The target was a histidine kinase-like ATPase domain-containing protein from Calditrichota.

Target sequence: MGDIVRFHVPCKIEYTNMVEDFSELISNYLMIDPDERKKIAQHLRAVINEVFINIVNHSNTSAIDEMVRFQFEMDMNFIVISIFDYGPGFQAESHYPPYPPYLLGKKYPLNRVLDGLVSYKILDPFTVSFIFEENIGSEIDFENKEHILRDHGLGLSIITKLMDQVTYSYLGEGRFDWKLVKQLSAFQTKE

Starting minibinder: MNFSEEEERWLRSYYRMLRKPQARLAELENSPDADSPENQKKIKELKKEIKLIEEGIQEIIEKNQ

Predicted structure:
């Protein structure tokens, strides 16, 4: 059982610096080697900023006067970050949640960037998982560079590179959960 | 009827998520202003969500008959 911290801000771009400052503050409490905290803080700040900006710019959260809600769960083994938004969700193969069963167990390409591929997998009718796979660069078609580099504003390549698990789950009533997991075991003080 | 472990998780997710839309639909349909354009739009959206969940359930059941 880890410690839980909750933080809520208005769904407005002018709160971006506050969100970044809070991300750095939370990182000071991670139970990891102090020499690793700065690097992990920079990663968390980048990831949280990408998710927050996407929520402000592309979700229905502001339009319905809801706050952006953050939940951090922390222990020695991992940090779990939940960031809640509202909207239609992620469209997987022409479907919003509830996803149909024929998507079960399949992995789909989403975005090719210069250093890898972002893919998704439907885990249950309400949950998509995003993953990044490095070193598929021999398959990069430079004539399609504009299409490959276009990341529709979600920043998923950054998020999936820096986090160990990334899911986006429909919770009902228009509400969604960006759940981001970072394993901390590799950053413990070595003896 | 024998479902895979993965199909059982999907079925549980569908049944769990069906409860709130069904209750909300009943509430709206029994309200005094059920016929208002705003509430009719909400009713239509709830019925669509419920139908999609029920179709997903049925697809899994039929695959395993």
């Amino acid at each position: 059982m880890g410690d839980i911290v909750r933080f809520h801000v208005p769904c407005k771009i002018e709160y971006t610096n506050m969100v970044e400052d809070f991300s750095e503050l939370i990182s000071n409490y991670l139970m990891i080697d102090p020499d690793e905290r700065k690097k992990i803080a920079q990663h968390l700040r980048a990831v949280i900023n990408e998710v927050f900006i996407n929520i402000v710019n592309h979700s229905n959260t502001s339009a319905i006067d809801e706050m952006v809600r953050f939940q951090f769960e922390m222990d020695m083994n991992f940090i779990v970050i939940s960031i809640f938004d509202y909207g239609p969700g992620f469209q997987a193969e022409s479907h919003y949640p509830p996803y149909p069963p024929y998507l079960l167990g399949k992995k789909y390409p989403l975005n090719r960037v210069l250093d890898g591929l972002v893919s998704y997998k439907i885990l249950d009718p309400f949950t998509v998982s995003f993953i990044f796979e490095e070193n598929i660069g021999s398959e990069i078609d430079f004539e399609n560079k504009e299409h490959i580099l276009r990341d529709h504003g979600l920043g998923l390549s950054i998020i999936t590179k820096l986090m160990d698990q990334v899911t986006y789950s429909y919770l009902g009533e228009g509400r969604f959960d960006w759940k981001l997991v970072k394993q901390l075991s590799a950053f413990q003080t070595k003896e | 009827m024998n479902f895979s472990e993965e199909e059982e998780r999907w079925l549980r997710s569908y049944y769990r998520m069906l409860r709130k839309p069904q209750a909300r639909l009943a509430e709206l349909e029994n309200s005094p202003d059920a016929d208002s354009p705003e509430n009719q739009k909400k009713i239509k959206e709830l019925k669509k969500e419920i139908k999609l969940i029920e179709e997903g359930i049925q697809e899994i059941i039929e695959k395993n008959q």

Every structure here was generated by a model, and every effect on binding was predicted from those structures rather than measured.

The first variant combined p.Trp10Lys, p.Met17Leu, p.Lys20Asn and p.Gly56Tyr, and it was a poorer predicted binder than the starting design. Trp10, on the binder's first helix, had lain against target Pro100, Pro101, Leu104, Ile122, Asp124 and Pro125 and hydrogen-bonded to the backbone of Leu123. A charged lysine seemed ill suited to that largely nonpolar patch, but the variant could not be placed reliably on the target, and any of its swaps might have contributed.

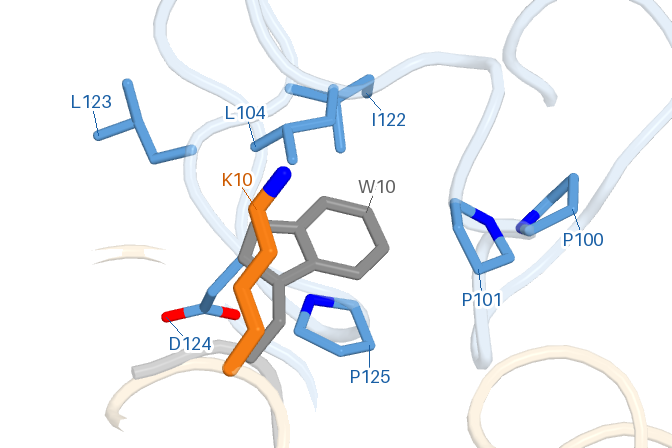
The p.Trp10Lys swap overlaid on the earlier pose, with the old side chain in gray, the new one in orange and target residues including Pro101, Leu104 and Pro125 in blue. Dashes in these pictures mark polar contacts in a single prediction; a bond that most other predictions lack is treated as absent in the text.

Combining p.Glu7Ile, p.Trp10Phe, p.Glu49Lys and p.Ile60Ala gave a far poorer predicted binder than the start. Ile60, on the binder's second helix, had rested on target Pro101, which alanine would struggle to reach, and phenylalanine could not donate the hydrogen bond made by binder Trp10. With no dependable model of the complex, neither loss could be singled out as the cause.

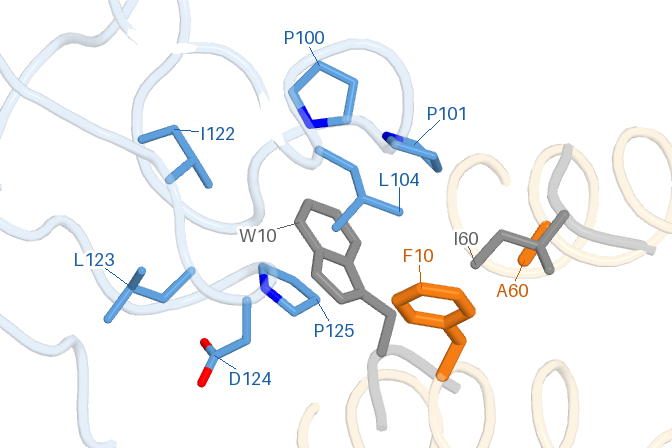
The p.Trp10Phe and p.Ile60Ala swaps overlaid on the earlier pose, near target Pro101, Leu104 and Leu123.

With p.Tyr14Leu alone, the design was a poorer predicted binder. Tyr14, on the first helix, had hydrogen-bonded to the backbone of target Tyr99 while leaning on Pro125 and Phe126. Leucine was still hydrophobic but offered neither a hydroxyl nor a flat ring. That was a plausible reason for the decline, although the variant's placement was uncertain.

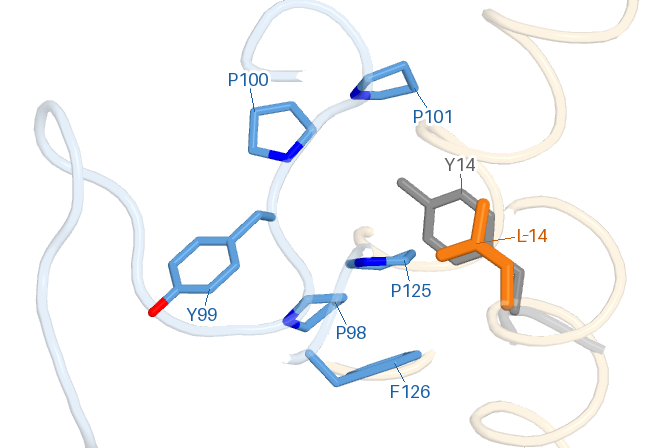
The p.Tyr14Leu swap superimposed on the earlier pose, beside target Tyr99, Pro125 and Phe126.

The second-helix swap p.Glu49Asp produced a poorer predicted binder. The glutamate had only grazed target Tyr170, and the aspartate version had no trustworthy bound structure. Since the charge was unchanged, the shorter reach or aspartate's weaker preference for helices may have mattered.

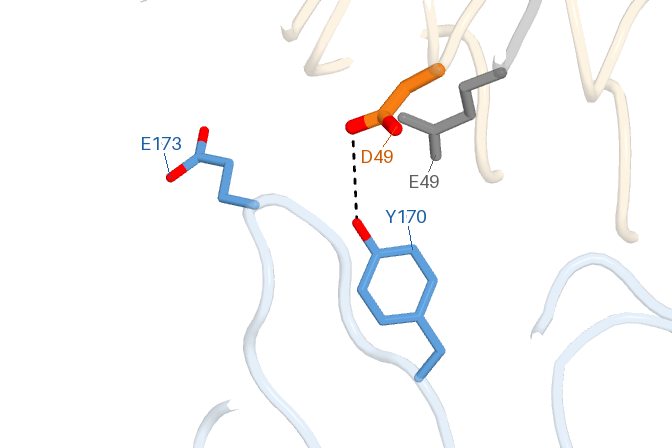
The p.Glu49Asp swap with target Tyr170 and Glu173.

The variant carrying p.Ser13Val was a much poorer predicted binder. Ser13 had sat on the first helix against target Pro125 and Phe126. Valine brought a bulkier, branched side chain with no hydroxyl, and it may have crowded this close approach, though no reliable complex was available to confirm a clash.

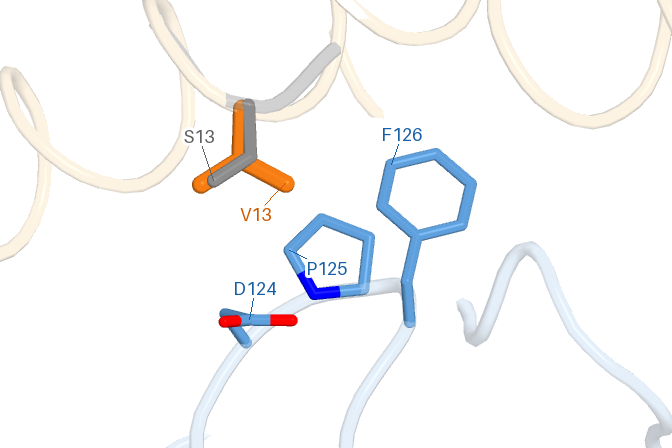
The p.Ser13Val swap overlaid on the earlier pose, next to target Asp124, Pro125 and Phe126.

Together, p.Glu7Met, p.Met17Gln, p.Lys20Thr and p.Glu59Asp made a poorer predicted binder. Binder Met17 had touched target Phe126 and Leu171, and binder Glu59 had touched target Pro101, while the other two positions were peripheral. A more polar residue at 17 or a shorter one at 59 could have weakened that packing, but the swaps were not separated and the new contacts were unclear.

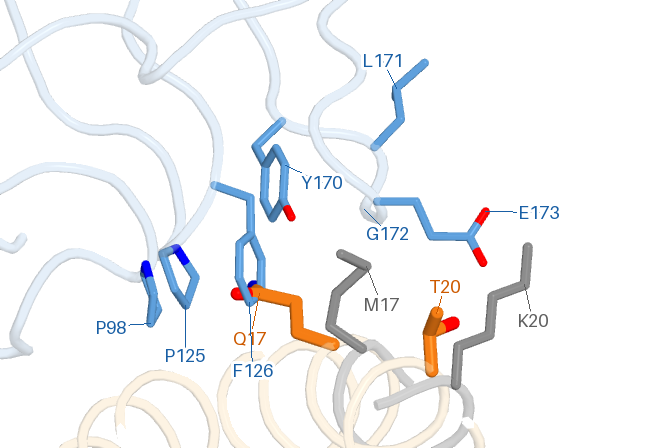
The p.Met17Gln and p.Lys20Thr swaps set on the earlier pose, near target Phe126, Leu171 and Glu173.

Introducing p.Tyr14Ile left the design a far poorer predicted binder, with no convincing position on the target. Like leucine, isoleucine could not reproduce the hydrogen bond to target Tyr99 or lay a ring against Pro125. The two results suggested that hydrophobic bulk alone was not enough at binder position 14.

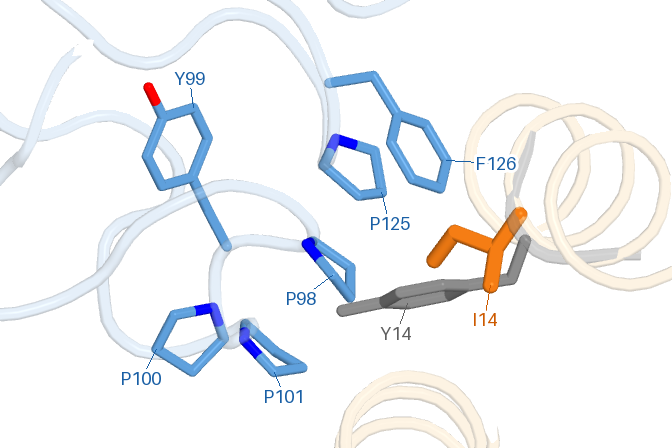
The p.Tyr14Ile swap overlaid on the earlier pose, beside target Tyr99, Pro125 and Phe126.

The p.Met17Ile variant was a poorer predicted binder, so the starting design remained the running best. Methionine's flexible chain had extended from the first helix to target Phe126 and Leu171. Isoleucine branches close to the backbone and may have fitted that space less easily, although its actual placement was unresolved.

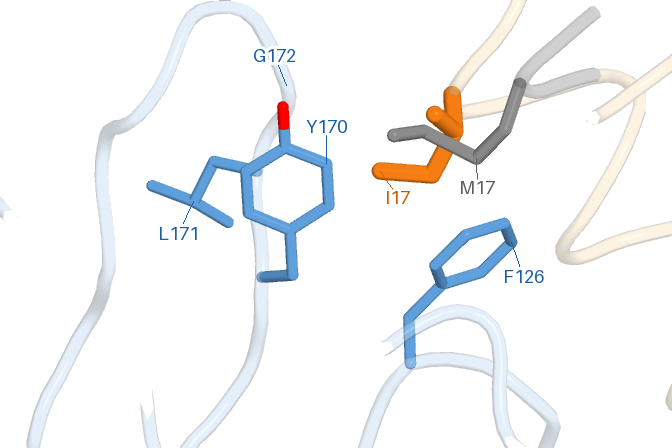
The p.Met17Ile swap with target Phe126, Tyr170 and Leu171.

With p.Glu54Lys, the design was a far better predicted binder and became the running best. Neither residue at this second-helix position held a lasting contact with the target, but the interface shifted elsewhere. Binder Glu49 now packed against target Tyr170 and hydrogen-bonded to it, and binder Tyr14 reached target Pro101. Meanwhile binder Glu6 let go of target Leu104, and binder Trp10 drew away from target Pro100 and Pro101. The charge reversal presumably acted indirectly, perhaps through the binder's own electrostatics, but the contacts did not reveal how.

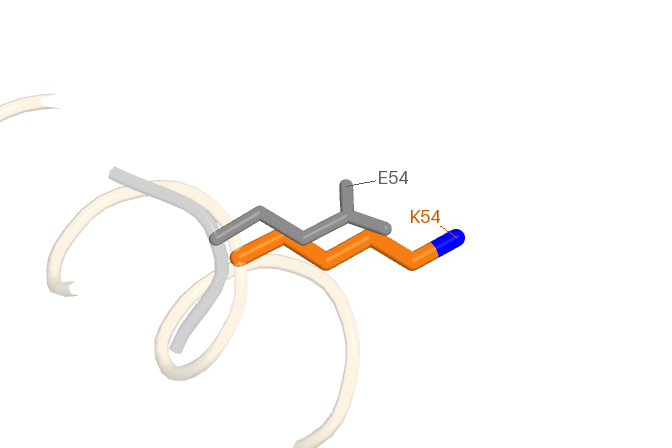
The p.Glu54Lys swap, with no target residue near enough to be drawn.

Adding p.Ser13Ala to the Lys54 design gave a poorer predicted binder. Serine had touched only target Phe126 in the running best, whereas alanine also met Asp124 and Pro125. The wider contact did not explain the decline, though taken with the valine result it hinted that serine's polar hydroxyl was useful.

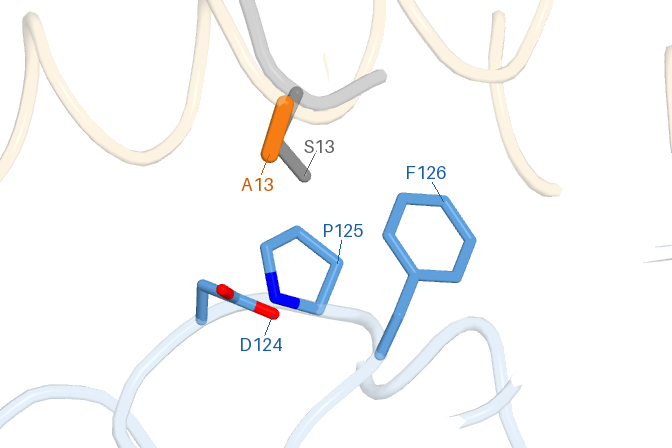
The p.Ser13Ala swap with target Asp124, Pro125 and Phe126.

A variant with p.Trp10Phe, p.Met17Leu, p.Glu49Leu and p.Leu52Val was a much poorer predicted binder than the running best. Leucine at 49 could not keep the hydrogen bond to target Tyr170, and valine at 52 shortened a side chain that had rested on target Pro98. Both first-helix swaps also altered residues in contact with the target. No credible complex emerged, and the cost could not be assigned to any one change.

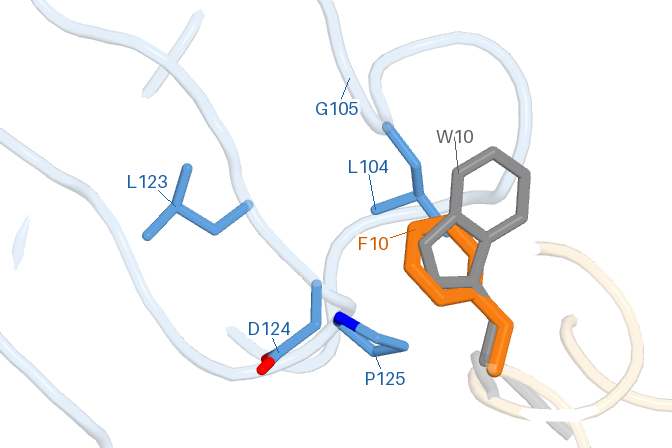
The p.Trp10Phe swap superimposed on the earlier pose, near target Leu104, Asp124 and Pro125.

On its own, p.Trp10Phe made the Lys54 design a poorer predicted binder. Phenylalanine kept tryptophan's contacts with target Leu104, Asp124 and Pro125 and added Pro101 and Leu123, while binder Glu6 returned to target Leu104. The smaller ring therefore fitted the patch in the model, and the contacts offered no clear reason for the setback.

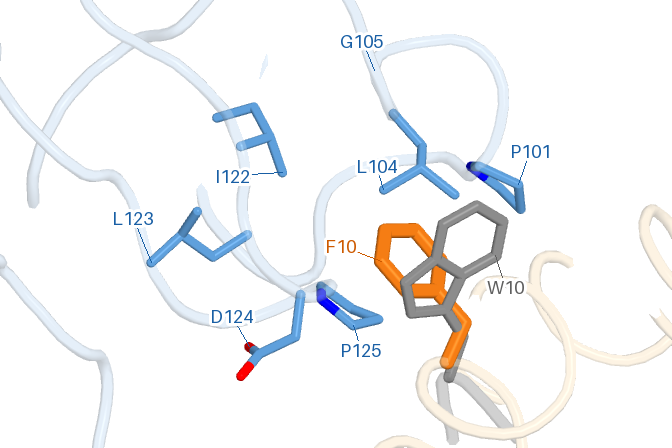
The p.Trp10Phe swap among target Pro101, Leu104, Leu123, Asp124 and Pro125.

The first-helix swap p.Glu6Asp yielded a far poorer predicted binder. Glutamate had made no persistent contact, whereas aspartate touched target Leu104. Binder Trp10 picked up target Pro101 and Ile122, and binder Ser13 picked up target Pro125, but binder Ile53 lost target Phe126. That hydrophobic contact from the second helix may have been worth more than the gains, a reminder that a busier interface need not be a better one.

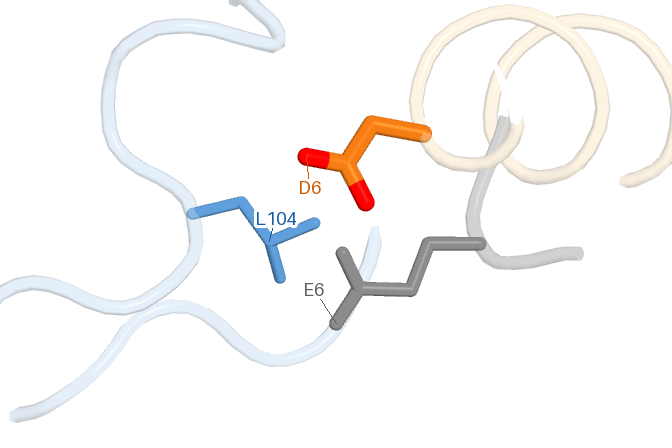
The p.Glu6Asp swap beside target Leu104.

Combining p.Glu6Asp, p.Trp10Phe, p.Met17Gly and p.Pro21Arg gave a far better predicted binder, which became the running best with Lys54 retained. Binder Asp6 touched target Leu104, and binder Phe10 settled among target Pro101, Leu104, Ile122, Leu123, Asp124 and Pro125. Binder Ser13 gained target Asp124 and Pro125.

Farther along the first helix, Gly17 gave up methionine's packing against target Phe126, Tyr170 and Leu171, only skimming Phe126. The new Arg21 lay against that ring, where proline had made no regular contact, and binder Arg24 reached target Glu173, with which it formed a salt bridge. Removing proline may have let the helix adjust while glycine made room for arginine. The swaps at 6 and 10 had each been unfavorable alone, and those at 17 and 21 were never isolated, so the credit belonged to the combination.

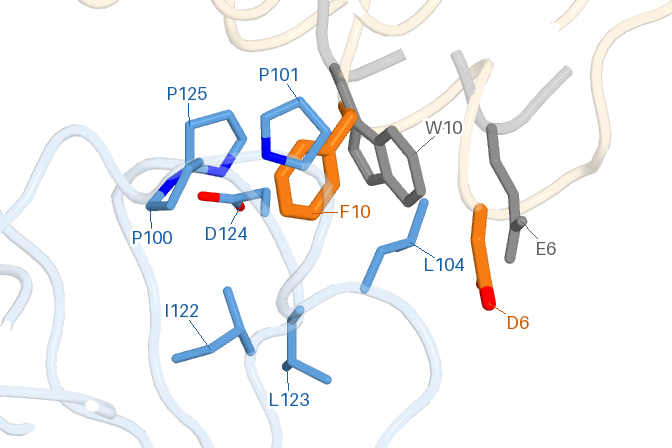
The p.Trp10Phe and p.Glu6Asp swaps with target residues including Pro101, Leu104, Ile122 and Pro125.

Against this new running best, p.Glu49Val was a much poorer predicted binder. Glutamate had packed against target Pro98 and Tyr170 and hydrogen-bonded to the tyrosine, but valine kept only Pro98. Along with the earlier aspartate result, this suggested that the position needed both length and a polar tip to engage Tyr170.

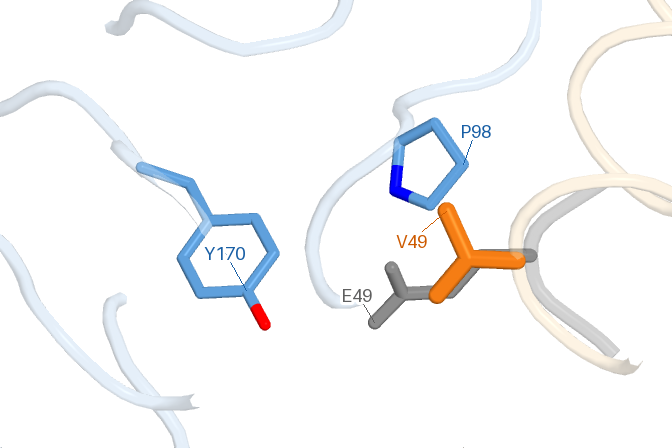
The p.Glu49Val swap with target Pro98 and Tyr170.

The p.Ser13Pro swap resulted in a poorer predicted binder. Proline preserved serine's contacts with target Asp124 and Pro125, but its neighbors suffered. Binder Asp6 left target Leu104, binder Phe10 left target Pro101, and binder Arg9 lost its hydrogen bond to the backbone of target Leu123. Proline lacks the backbone hydrogen that helps hold a helix together, so a local distortion was a reasonable explanation.

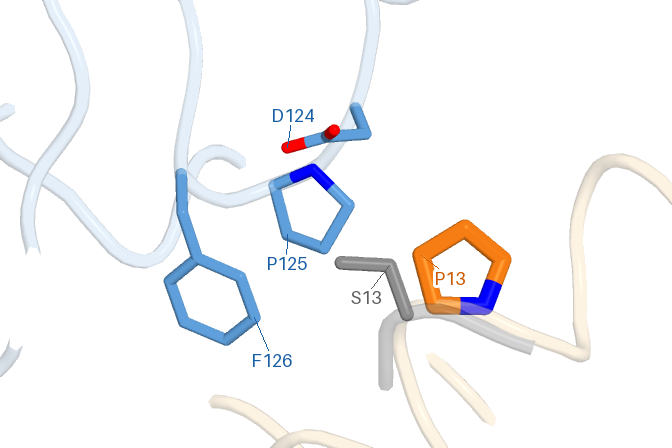
The p.Ser13Pro swap beside target Asp124, Pro125 and Phe126.

With p.Glu7Gln, p.Phe10Tyr, p.Arg21Gly and p.Arg24Gly, the design was a far poorer predicted binder. The glycines removed the side chains that had met target Phe126 and Glu173 and may also have loosened the first helix. Tyrosine added a hydroxyl to a closely surrounded ring, while binder Glu7 had only brushed target Leu104. The bound arrangement was uncertain, as was each swap's share of the loss.

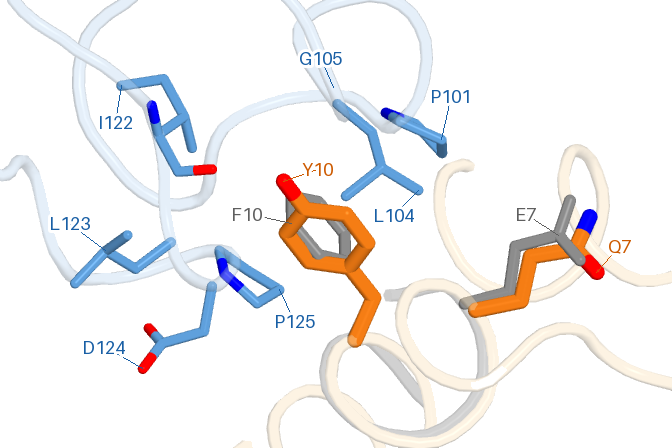
The p.Phe10Tyr and p.Glu7Gln swaps overlaid on the earlier pose, near target Pro101, Leu104 and Ile122.

The p.Tyr14Glu variant was a much poorer predicted binder, leaving the running best unchanged. Tyrosine had hydrogen-bonded to the backbone of target Tyr99 and rested against Pro101 and Pro125. Glutamate would put a negative charge beside those nonpolar rings and, when ionized, could not donate a hydrogen bond. Its placement was unreliable, but all the replacements at this position pointed to the value of a ring paired with a hydroxyl.

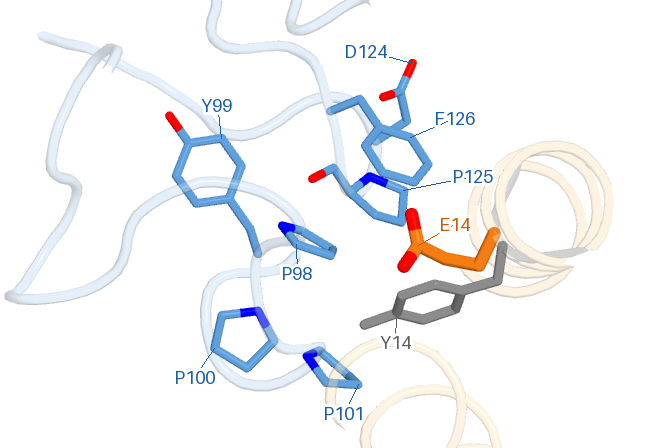
The p.Tyr14Glu swap set on the earlier pose, beside target Tyr99, Pro101 and Pro125.

The best design overall carried p.Glu6Asp, p.Trp10Phe, p.Met17Gly, p.Pro21Arg and p.Glu54Lys. It was a far better predicted binder than the start, and its interface was modelled with confidence.

Final sequence: MNFSEDEERFLRSYYRGLRKRQARLAELENSPDADSPENQKKIKELKKEIKLIKEGIQEIIEKNQ

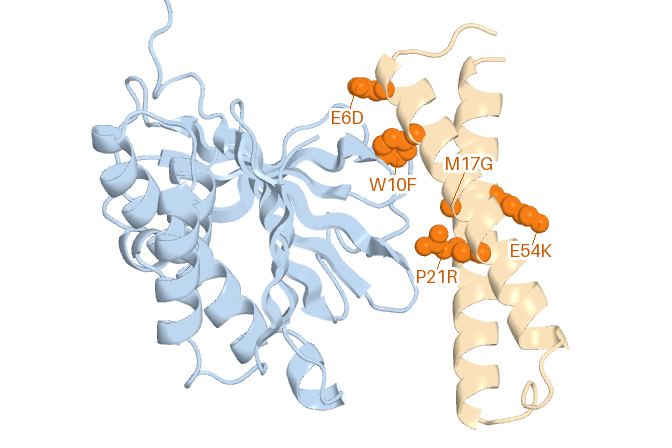
The whole final complex, with the target in pale blue, the binder in pale orange and the side chains that differ from the start as orange spheres.

For this target, the predictions favored aromatic side chains on the first helix, set against a proline-rich surface made largely of loops. Binder position 10 covered the patch around target Pro101, Leu104 and Pro125, with phenylalanine coming out ahead of tryptophan only alongside Asp6, Gly17 and Arg21. Position 14 called for tyrosine, which could both pack and hydrogen-bond to target Tyr99, and position 13 did best as a small, polar serine. Around that core, binder Arg9 bonded to the backbone of target Leu123, binder Arg21 covered target Phe126, and binder Arg24 paired with target Glu173.

On the second helix, the predictions favored glutamate at 49 to reach target Tyr170, and lysine at 54 despite its lack of a steady contact. The best design also kept hydrophobic Leu52 and Ile53 against target Pro98, with Ile53 extending to target Phe126, and Glu59 and Ile60 against target Pro101. The changes to avoid were aliphatic or acidic replacements for Tyr14, nonpolar replacements for Ser13, shorter side chains at 49 and isoleucine at 17. Context mattered too, since swaps that lowered predicted binding on their own were part of the most favored combination.